Nanobody swaps against a VRR-NUC domain-containing protein

The starting design was a nanobody (VHH) set against a helix and neighboring loops and strand of its target, a VRR-NUC domain-containing protein from Hyphomicrobiales. All structures and binding effects here are model predictions, and experiments might show something different.

Target sequence: MATPRRIPEWRLQHAAIKALFQARKEGMALRYAASMNAGLRSPRDRAIAKATGMAAGEPDLNIYLPKGRLLQIEYKTEDGELSSEQIDAHAEILDLGFPPVAVVVAKDEDDAANQTLKLVRQRIQDIQ

Starting nanobody: QVQLQESGGGLVQAGGSLRLSCAASGTIDSIYYEGWYRQAPGKERELVASIRSSGSTKYADSVKGRFTISRDNAKNTVYLQMNSLKPEDTAVYYCAVLGSIRTRPPRWGTYWGQGTQVTVSS

Predicted complex (target, then binder):
């Protein structure tokens, strides 16, 4: 038997971004921007990022949609869990009255992309 | 598998009271945050009240002094006591939970109920 498949979380997010890029190219009204809290940085670059407001636990992806709607997504593998920083950030966002951060638990890249597009389409359609 | 079931909604006259309940199914292992949200026709869903595992609460300005959120840990249930109801409180009320389910390893997420209608007549 082959070793268990392990897809790192960044590959799930990458697949979602590719799907969003294609959807936007085809005319879907959206804008997305990732937070890079978990990026590799030198000690100097980490200090600058923190000094300029990079926040621990910030959701992986922010998606801006028509009529001022916001969709925030946290990507997780099936065996991944939210860190204490992520839990605190998600709770603070809820307390401030924003929609809850969607936690996309995905088994592979296609699953992450499909769930992301489903969330986007649902959020666009909720006002009908 | 997590399921949240809201109950306690209905039709009530202005000035009346209702108590909403949100019961979480038995697969939830830990809960850090529970909240009540509402959505009126043609409006965005908005926070009504929240409670953290610490017991700390928060309320929308529009409901302060009239609504109370509380939790019964033994029943794994959160309540929203709504007093002095006004027609503008008319909405579908949803509960939300930020918590984990018991898997290997535990899975964290935000879970929603399907909503319960509250209608306040003048």
């Amino acid at each position: 038997m082959a070793t268990p498949r392990r897809i790192p979380e960044w590959r799930l997010q990458h697949a979602a971004i590719k799907a969003l890029f294609q959807a936007r190219k085809e005319g879907m009204a959206l804008r997305y921007a990732a937070s890079m809290n978990a990026g590799l940085r030198s000690p100097r670059d980490r200090a600058i990022a923190k000094a300029t407001g990079m926040a621990a636990g910030e959701p992986d992806l922010n998606i801006y949609l028509p009529k001022g709607r916001l969709l925030q997504i946290e990507y997780k593998t099936e065996d991944g869990e939210l860190s204490s920083e992520q839990i605190d950030a998600h709770a603070e966002i809820l307390d401030l009255g924003f929609p809850p951060v969607a936690v996309v638990v995905a088994k592979d890249e296609d699953d992450a992309a499909n769930q992301t597009l489903k969330l986007v389409r649902q959020r666009i359609q909720d006002i009908q | 598998q997590v399921q949240l079931q809201e109950s306690g909604g209905g039709l009530v006259q202005a000035g009346g009271s209702l108590r909403l309940s949100c019961a979480a199914s038995g697969t939830i292992d830990s809960i850090y945050y529970e909240g009540w949200y509402r959505q009126a026709p043609g409006k965005e869903r908005e926070l009504v009240a929240s409670i953290r595992s610490s017991g700390s609460t928060k309320y929308a300005d529009s409901v302060k002094g009239r609504f109370t959120i509380s939790r019964d840990n033994a029943k794994n249930t959160v309540y929203l006591q709504m007093n002095s109801l006004k027609p503008e409180d008319t909405a579908v009320y949803y509960c939300a939970v930020l918590g984990s389910i018991r898997t290997r390893p535990p899975r964290w997420g935000t879970y929603w109920g399907q909503g319960t209608q509250v209608t306040v007549s003048s």

Numbering is sequential along each chain, with no antibody scheme. The binder's Tyr33, in CDR1, lay across target Ala91, Leu94 and Asp95 and hydrogen bonded to the aspartate. Other binder residues converged on that same acid: Ser50 with a hydrogen bond, Arg52 with a salt bridge, and Leu47 and Lys58 by packing. Along the helix, binder Tyr32 met target Ile87, Leu98 met Ile87 and Ala91, and Tyr37 met Leu94.

The binder's CDR3 reached further, placing Pro105 on target Asp79, Arg107 on Val105, and Trp108 against Glu81, Leu82 and Ile87. Binder Thr110 and Trp112 shared target Pro100. Each step applied swaps to the best binder so far, called the parent.

Step 1. The combination p.Arg52Gly + p.Leu98Asn + p.Gly109Phe came out behind the parent in the prediction. It removed the salt bridge to target Asp95, put a polar amide where leucine had covered target Ile87 and Ala91, and added a bulky ring where glycine had grazed target Val103. The variant could not be placed reliably, so its new contacts were unknown, and any of the swaps might have been responsible.

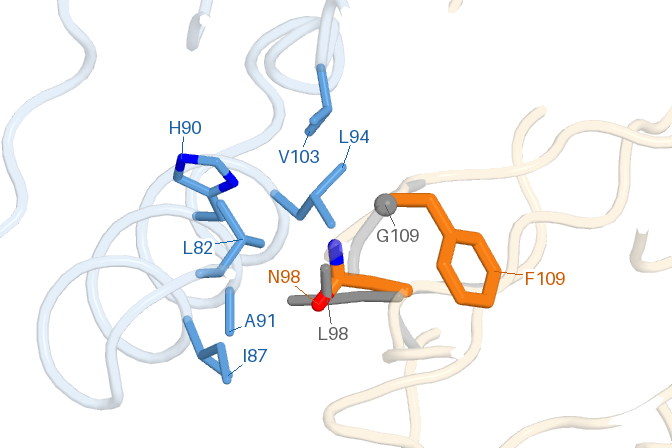
The swaps p.Leu98Asn + p.Gly109Phe are laid onto the parent's pose, with old side chains gray, new ones orange, and target residues including Ile87, Ala91 and Val103 blue. The close-ups each come from a single predicted structure, whose polar contacts are dashed; only those that persist from model to model count as bonds in the text.

Step 2. Introducing p.Tyr33Asp + p.Pro105Arg + p.Gly109Asp was computed to be unfavorable. The binder gave up the tyrosine on the target helix and the proline on target Asp79, and acquired a charge near target Val103. An aspartate at position 33 could plausibly repel target Asp95, but with several swaps and no dependable pose, that remained a guess.

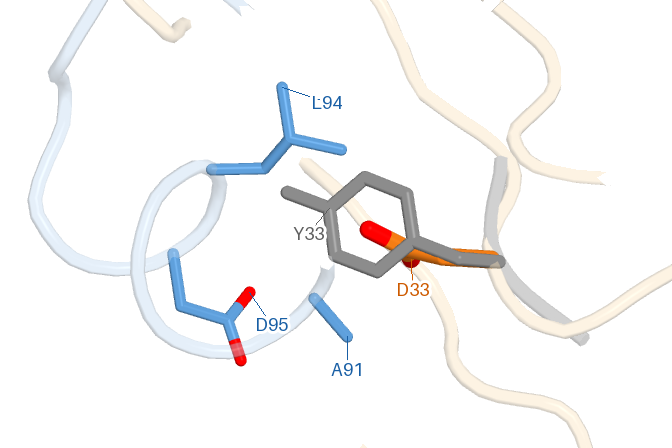
The swap p.Tyr33Asp is overlaid on the parent's pose beside target Ala91, Leu94 and Asp95.

Step 3. The swap p.Thr103Ser came out about level in the prediction, and the parent stayed. Neither side chain at this CDR3 position made lasting contact with the target, which probably explained why losing a methyl group mattered so little.

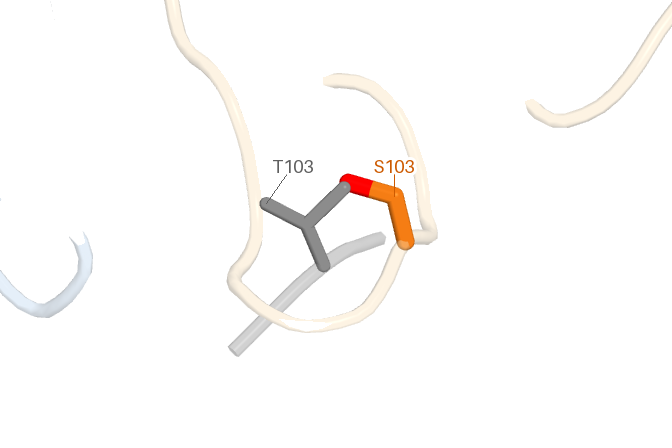
The swap p.Thr103Ser appears with the old binder laid onto the new pose and no target residue close enough to draw.

Step 4. On its own, p.Tyr33Gly was computed to be unfavorable. Glycine has no ring to cover target Ala91 and Leu94 and no hydroxyl to offer Asp95, and it also loosens the backbone. The resulting pose was uncertain, but this isolated swap suggested that the tyrosine helped seat the binder.

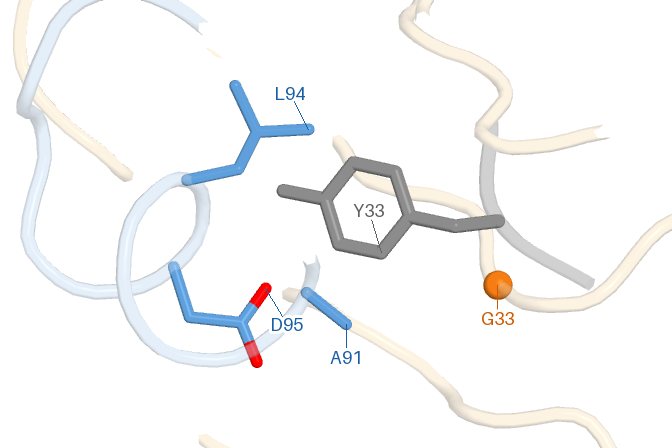
The swap p.Tyr33Gly is shown with target Ala91, Leu94 and Asp95.

Step 5. With p.Pro106Arg, the design came out far ahead in the prediction and became the parent. Proline in CDR3 had only brushed target Gly80 and Glu81, whereas the long, positive arginine formed a salt bridge with Glu81. Nearby, binder Pro105 gained target Val105, and Trp108 left target Ile87 for Val103 and Val105, while binder Trp112 lost Pro100. The charge pair and the resettled loop probably both contributed.

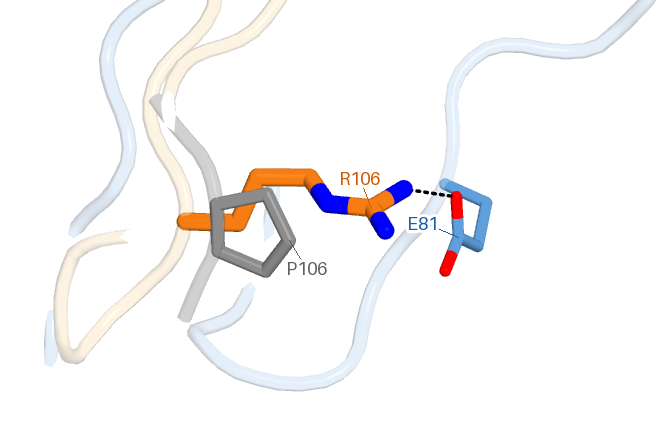
The swap p.Pro106Arg is shown beside target Glu81, with the old binder laid onto the new pose.

Step 6. Together, p.Tyr33Leu + p.Ser50Gly + p.Lys58Arg were computed to be strongly unfavorable. Binder Tyr33 and Ser50 had each hydrogen bonded to target Asp95, which Lys58 by now only skimmed. Neither leucine nor glycine has a side-chain donor, so leaving the acid short of partners was a likely cause, although no trustworthy pose emerged to confirm it.

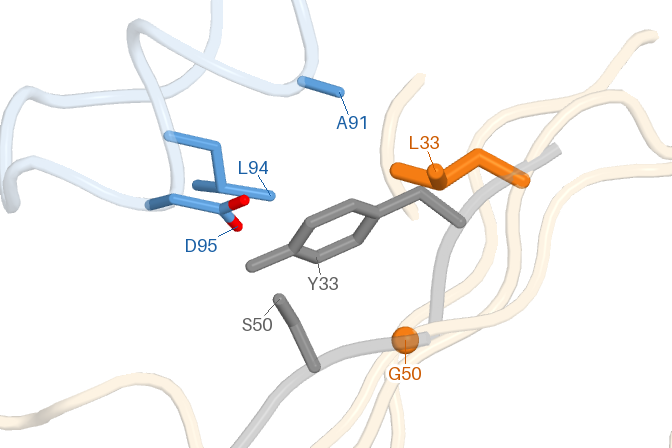
The swaps p.Tyr33Leu + p.Ser50Gly appear with target Ala91, Leu94 and Asp95.

Step 7. The set p.Ser56Lys + p.Lys58Val + p.Thr110Val was computed to be favorable, and all were carried forward. In CDR2, position 56 still had no steady partner, and position 58 remained at the fringe of target Asp95. In CDR3, valine kept threonine's contact with target Pro100 and added Leu94. Exchanging a hydroxyl for a methyl suits such nonpolar neighbors, making this a plausible source of the gain, though it was not tested alone.

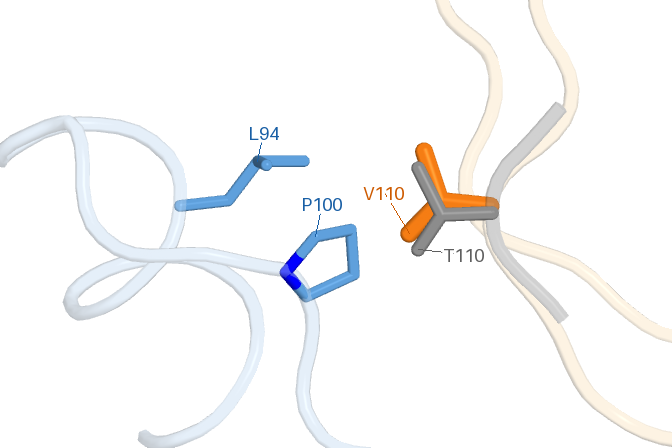
The swap p.Thr110Val is shown with target Leu94 and Pro100.

Step 8. The variant carrying p.Leu98His came out behind in the prediction. In the parent, this CDR3 leucine rested against target His90 and Ala91; histidine met Leu94 instead. Its polar ring may have been a poorer match for this face of the helix.

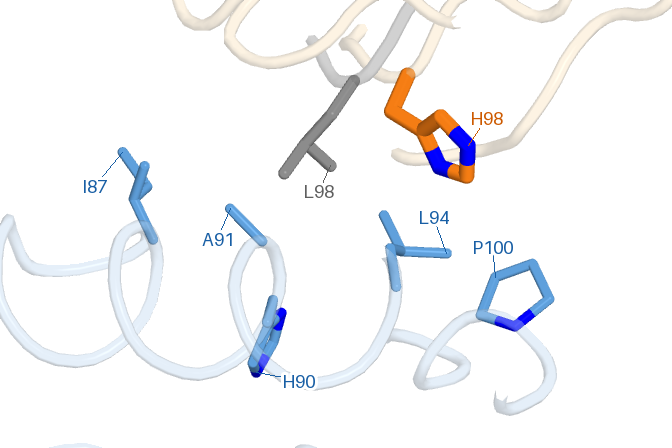
The swap p.Leu98His appears among target Ile87, His90, Ala91, Leu94 and Pro100.

Step 9. Combining p.Tyr33Trp + p.Val58Lys + p.Val110Thr was computed to be unfavorable. Tryptophan preserved tyrosine's contacts, including the hydrogen bond to target Asp95, and the restored Lys58 leaned on that acid. Binder Thr110 lost target Leu94, while binder Leu98, Trp108 and Trp112 picked up Leu94, Ile87 and Pro100, respectively. Losing the valine may have hurt, but the contacts did not clearly explain the result.

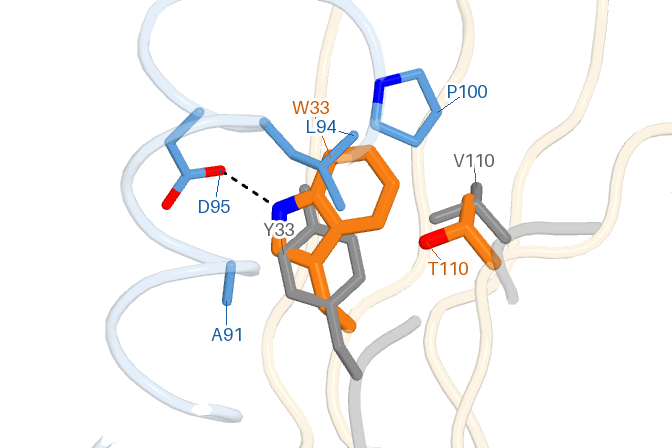
The swaps p.Tyr33Trp + p.Val110Thr are shown with target Ala91, Leu94, Asp95 and Pro100.

Step 10. The reversion p.Arg106Pro came out behind the parent in the prediction. The salt bridge to target Glu81 gave way to glancing contact with target Glu78 and Val105. This mirrored step 5 and supported the inference that the arginine's charge and reach mattered.

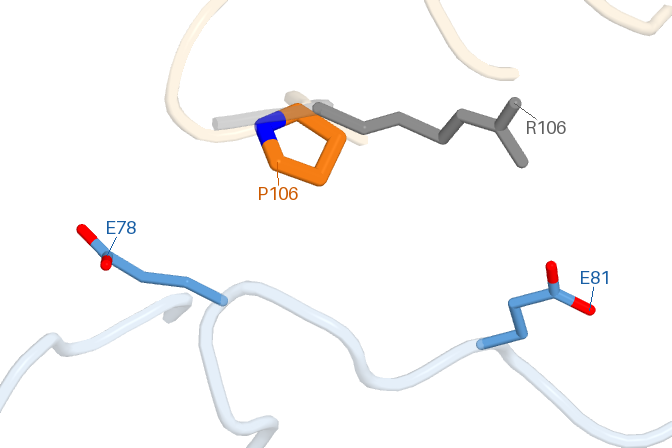
The swap p.Arg106Pro appears beside target Glu78 and Glu81.

Step 11. With p.Arg52Lys + p.Val58Gln + p.Pro105Tyr, the design came out far behind in the prediction. Binder Arg52 had bridged target Asp88 and Asp95 while resting on Ala91; lysine, with the same charge but a smaller head group, kept neither bridge. Binder Gln58 met target Asp95, and Tyr105 lay on target Glu78 and Asp79, where proline had met Glu78 and Val105. The pose also shifted. Binder Tyr32 gained target Ala91 and a hydrogen bond to Asp88, but Arg106 now touched target Glu81 without a salt bridge, and Trp108 lost Val103. The broken charge pairs probably outweighed the gains, though no single swap could be blamed.

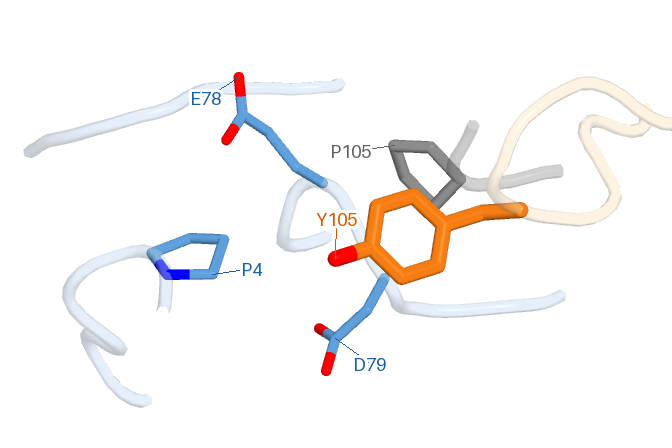
The swap p.Pro105Tyr is shown near target Pro4, Glu78 and Asp79, with the old binder laid onto the new pose.

Step 12. The single swap p.Gly99Val was computed to be favorable and passed into the parent. Neither residue touched the target steadily, and neighboring binder Leu98 lost its packing on target His90, so the contacts did not account for the gain. Valine restricts the backbone more than glycine and may have steadied CDR3.

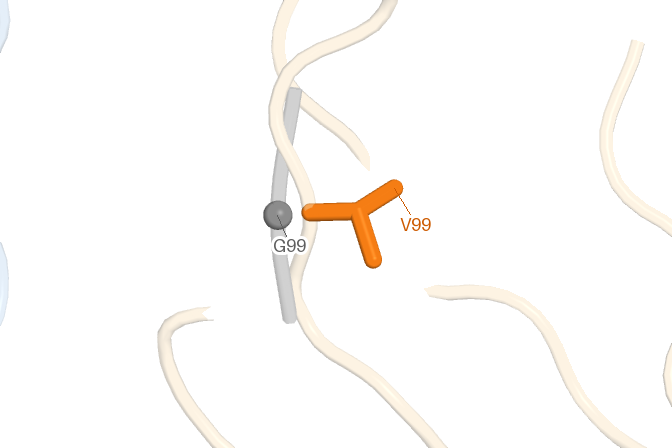
The swap p.Gly99Val is shown with no target residue near enough to draw.

Step 13. The combination p.Ser54Thr + p.Leu98Phe + p.Ile101Val came out ahead in the prediction and became the parent. Binder positions 54 and 101 had no stable target contact before or after. At position 98, leucine had only grazed target His90, while phenylalanine nestled against Leu82, Ile87 and His90. A larger nonpolar ring probably filled this patch better, although the accompanying swaps could have contributed indirectly.

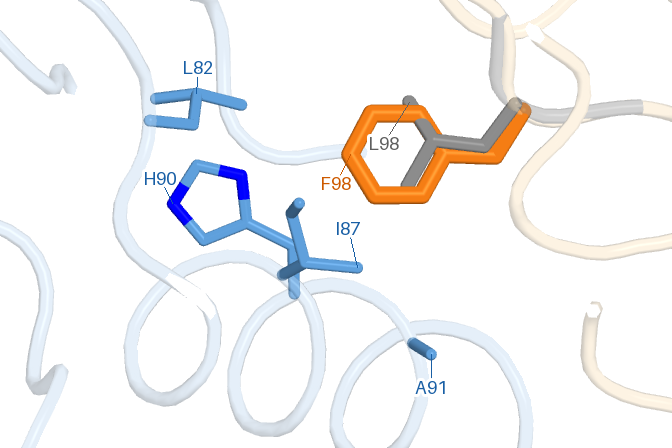
The swap p.Leu98Phe appears among target Leu82, Ile87, His90 and Ala91.

Step 14. Applying p.Tyr33Trp + p.Thr57Leu + p.Val110Thr was computed to be highly unfavorable. This time tryptophan covered target Ala91 and Leu94 but lost Asp95. Binder Thr110 again gave up Leu94, and position 57 still had no steady contact. Binder Tyr37 now packed on Leu94 and moved its hydrogen bond from that residue's backbone to Asp95, while Phe98 left target Ile87 and His90 for Val103. A disturbed fit along the helix seemed likely, but as in step 9, the effects of Trp33 and Thr110 could not be separated.

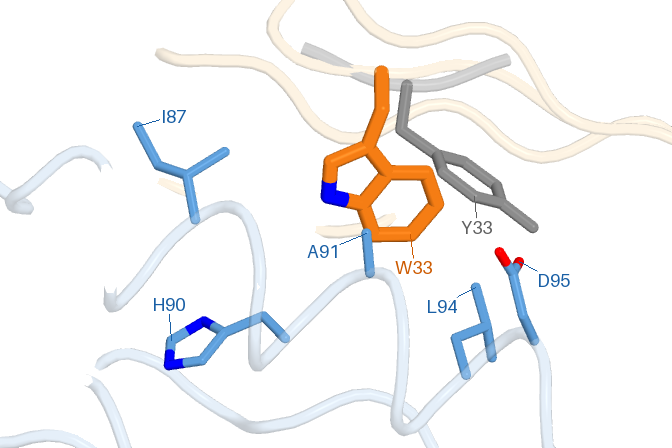
The swap p.Tyr33Trp is shown with target Ile87, His90, Ala91, Leu94 and Asp95.

Step 15. The swap p.Ser50Lys came out far behind in the prediction. Lysine replaced this CDR2 serine's hydrogen bond to target Asp95 with a salt bridge. However, binder Tyr33 lost both its packing and its hydrogen bond there, and binder Tyr37 switched from the Leu94 backbone to Asp95. Binder Trp112 gained contact with Leu94. The long side chain apparently crowded a well-arranged site, costing more than its charge returned.

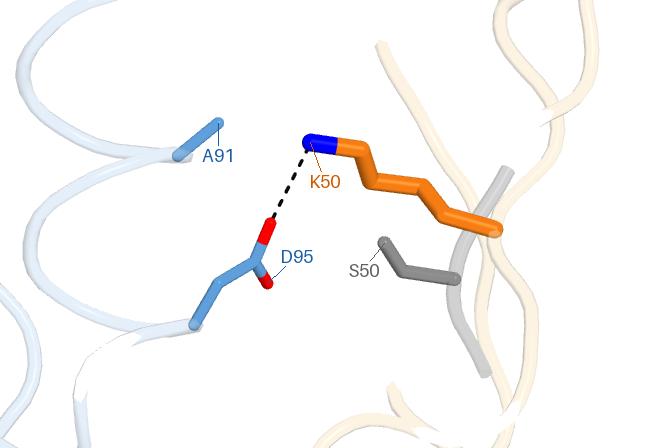
The swap p.Ser50Lys appears beside target Ala91 and Asp95.

Step 16. The set p.Tyr33Val + p.Val58His + p.Pro105Glu was computed to be strongly unfavorable. Binder Val33 reached only target Ala91, giving up Leu94 and Asp95, and His58 stayed as marginal as valine had been. Glu105 lost proline's contacts with target Glu78 and Val105, perhaps repelled by the acidic target loop. The losses at either position 33 or 105 could have driven the result.

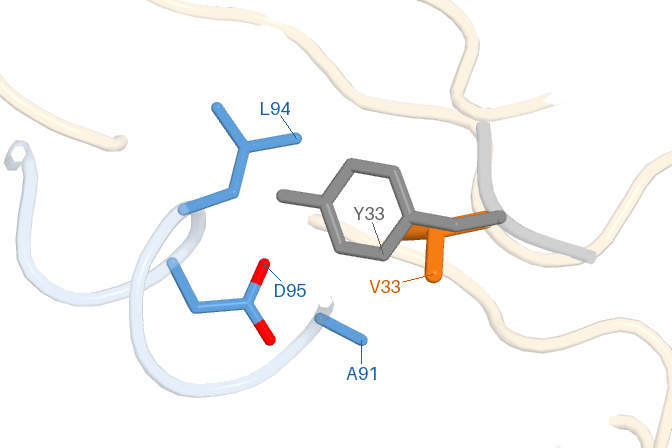
The swap p.Tyr33Val is shown with target Ala91, Leu94 and Asp95.

The best design overall was the parent formed in step 13, which came out far ahead of the start in the prediction and had a confidently modelled interface. It carried p.Ser54Thr + p.Ser56Lys + p.Lys58Val + p.Leu98Phe + p.Gly99Val + p.Ile101Val + p.Pro106Arg + p.Thr110Val.

Final nanobody: QVQLQESGGGLVQAGGSLRLSCAASGTIDSIYYEGWYRQAPGKERELVASIRSTGKTVYADSVKGRFTISRDNAKNTVYLQMNSLKPEDTAVYYCAVFVSVRTRPRRWGVYWGQGTQVTVSS

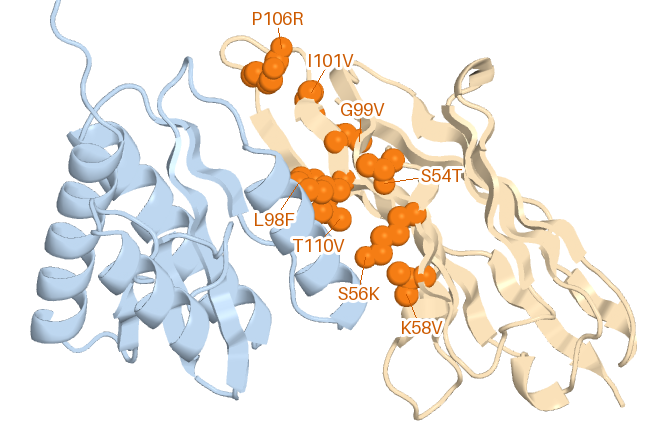
The whole final complex shows the target in pale blue and the binder in pale orange, with side chains that differ from the start as orange spheres.

Against this target, the predictions favored a binder that gave the exposed acids well-fitted partners. Around target Asp95, that meant tyrosine at binder position 33, a small hydrogen-bonding serine at 50, and arginine at 52, which also reached Asp88. Arginine at 106, facing target Glu81, gave the clearest gain from a single swap.

They also favored nonpolar cover beside those acids. Binder Phe98 lay on target Leu82, Ile87 and His90, and Val110 on Leu94 and Pro100, although each arrived with other swaps. Binder Pro105 and the never-varied Trp108 covered the strand around target Val105, and Val99 helped without steady contact. The predictions argued against stripping the side chain from position 33, putting histidine at 98, or forcing lysine into 50. Every combination that replaced Tyr33, Arg52 or Pro105 also fell behind. Even on this acidic surface, a new salt bridge appeared to help only where it left the existing hydrogen bonds intact.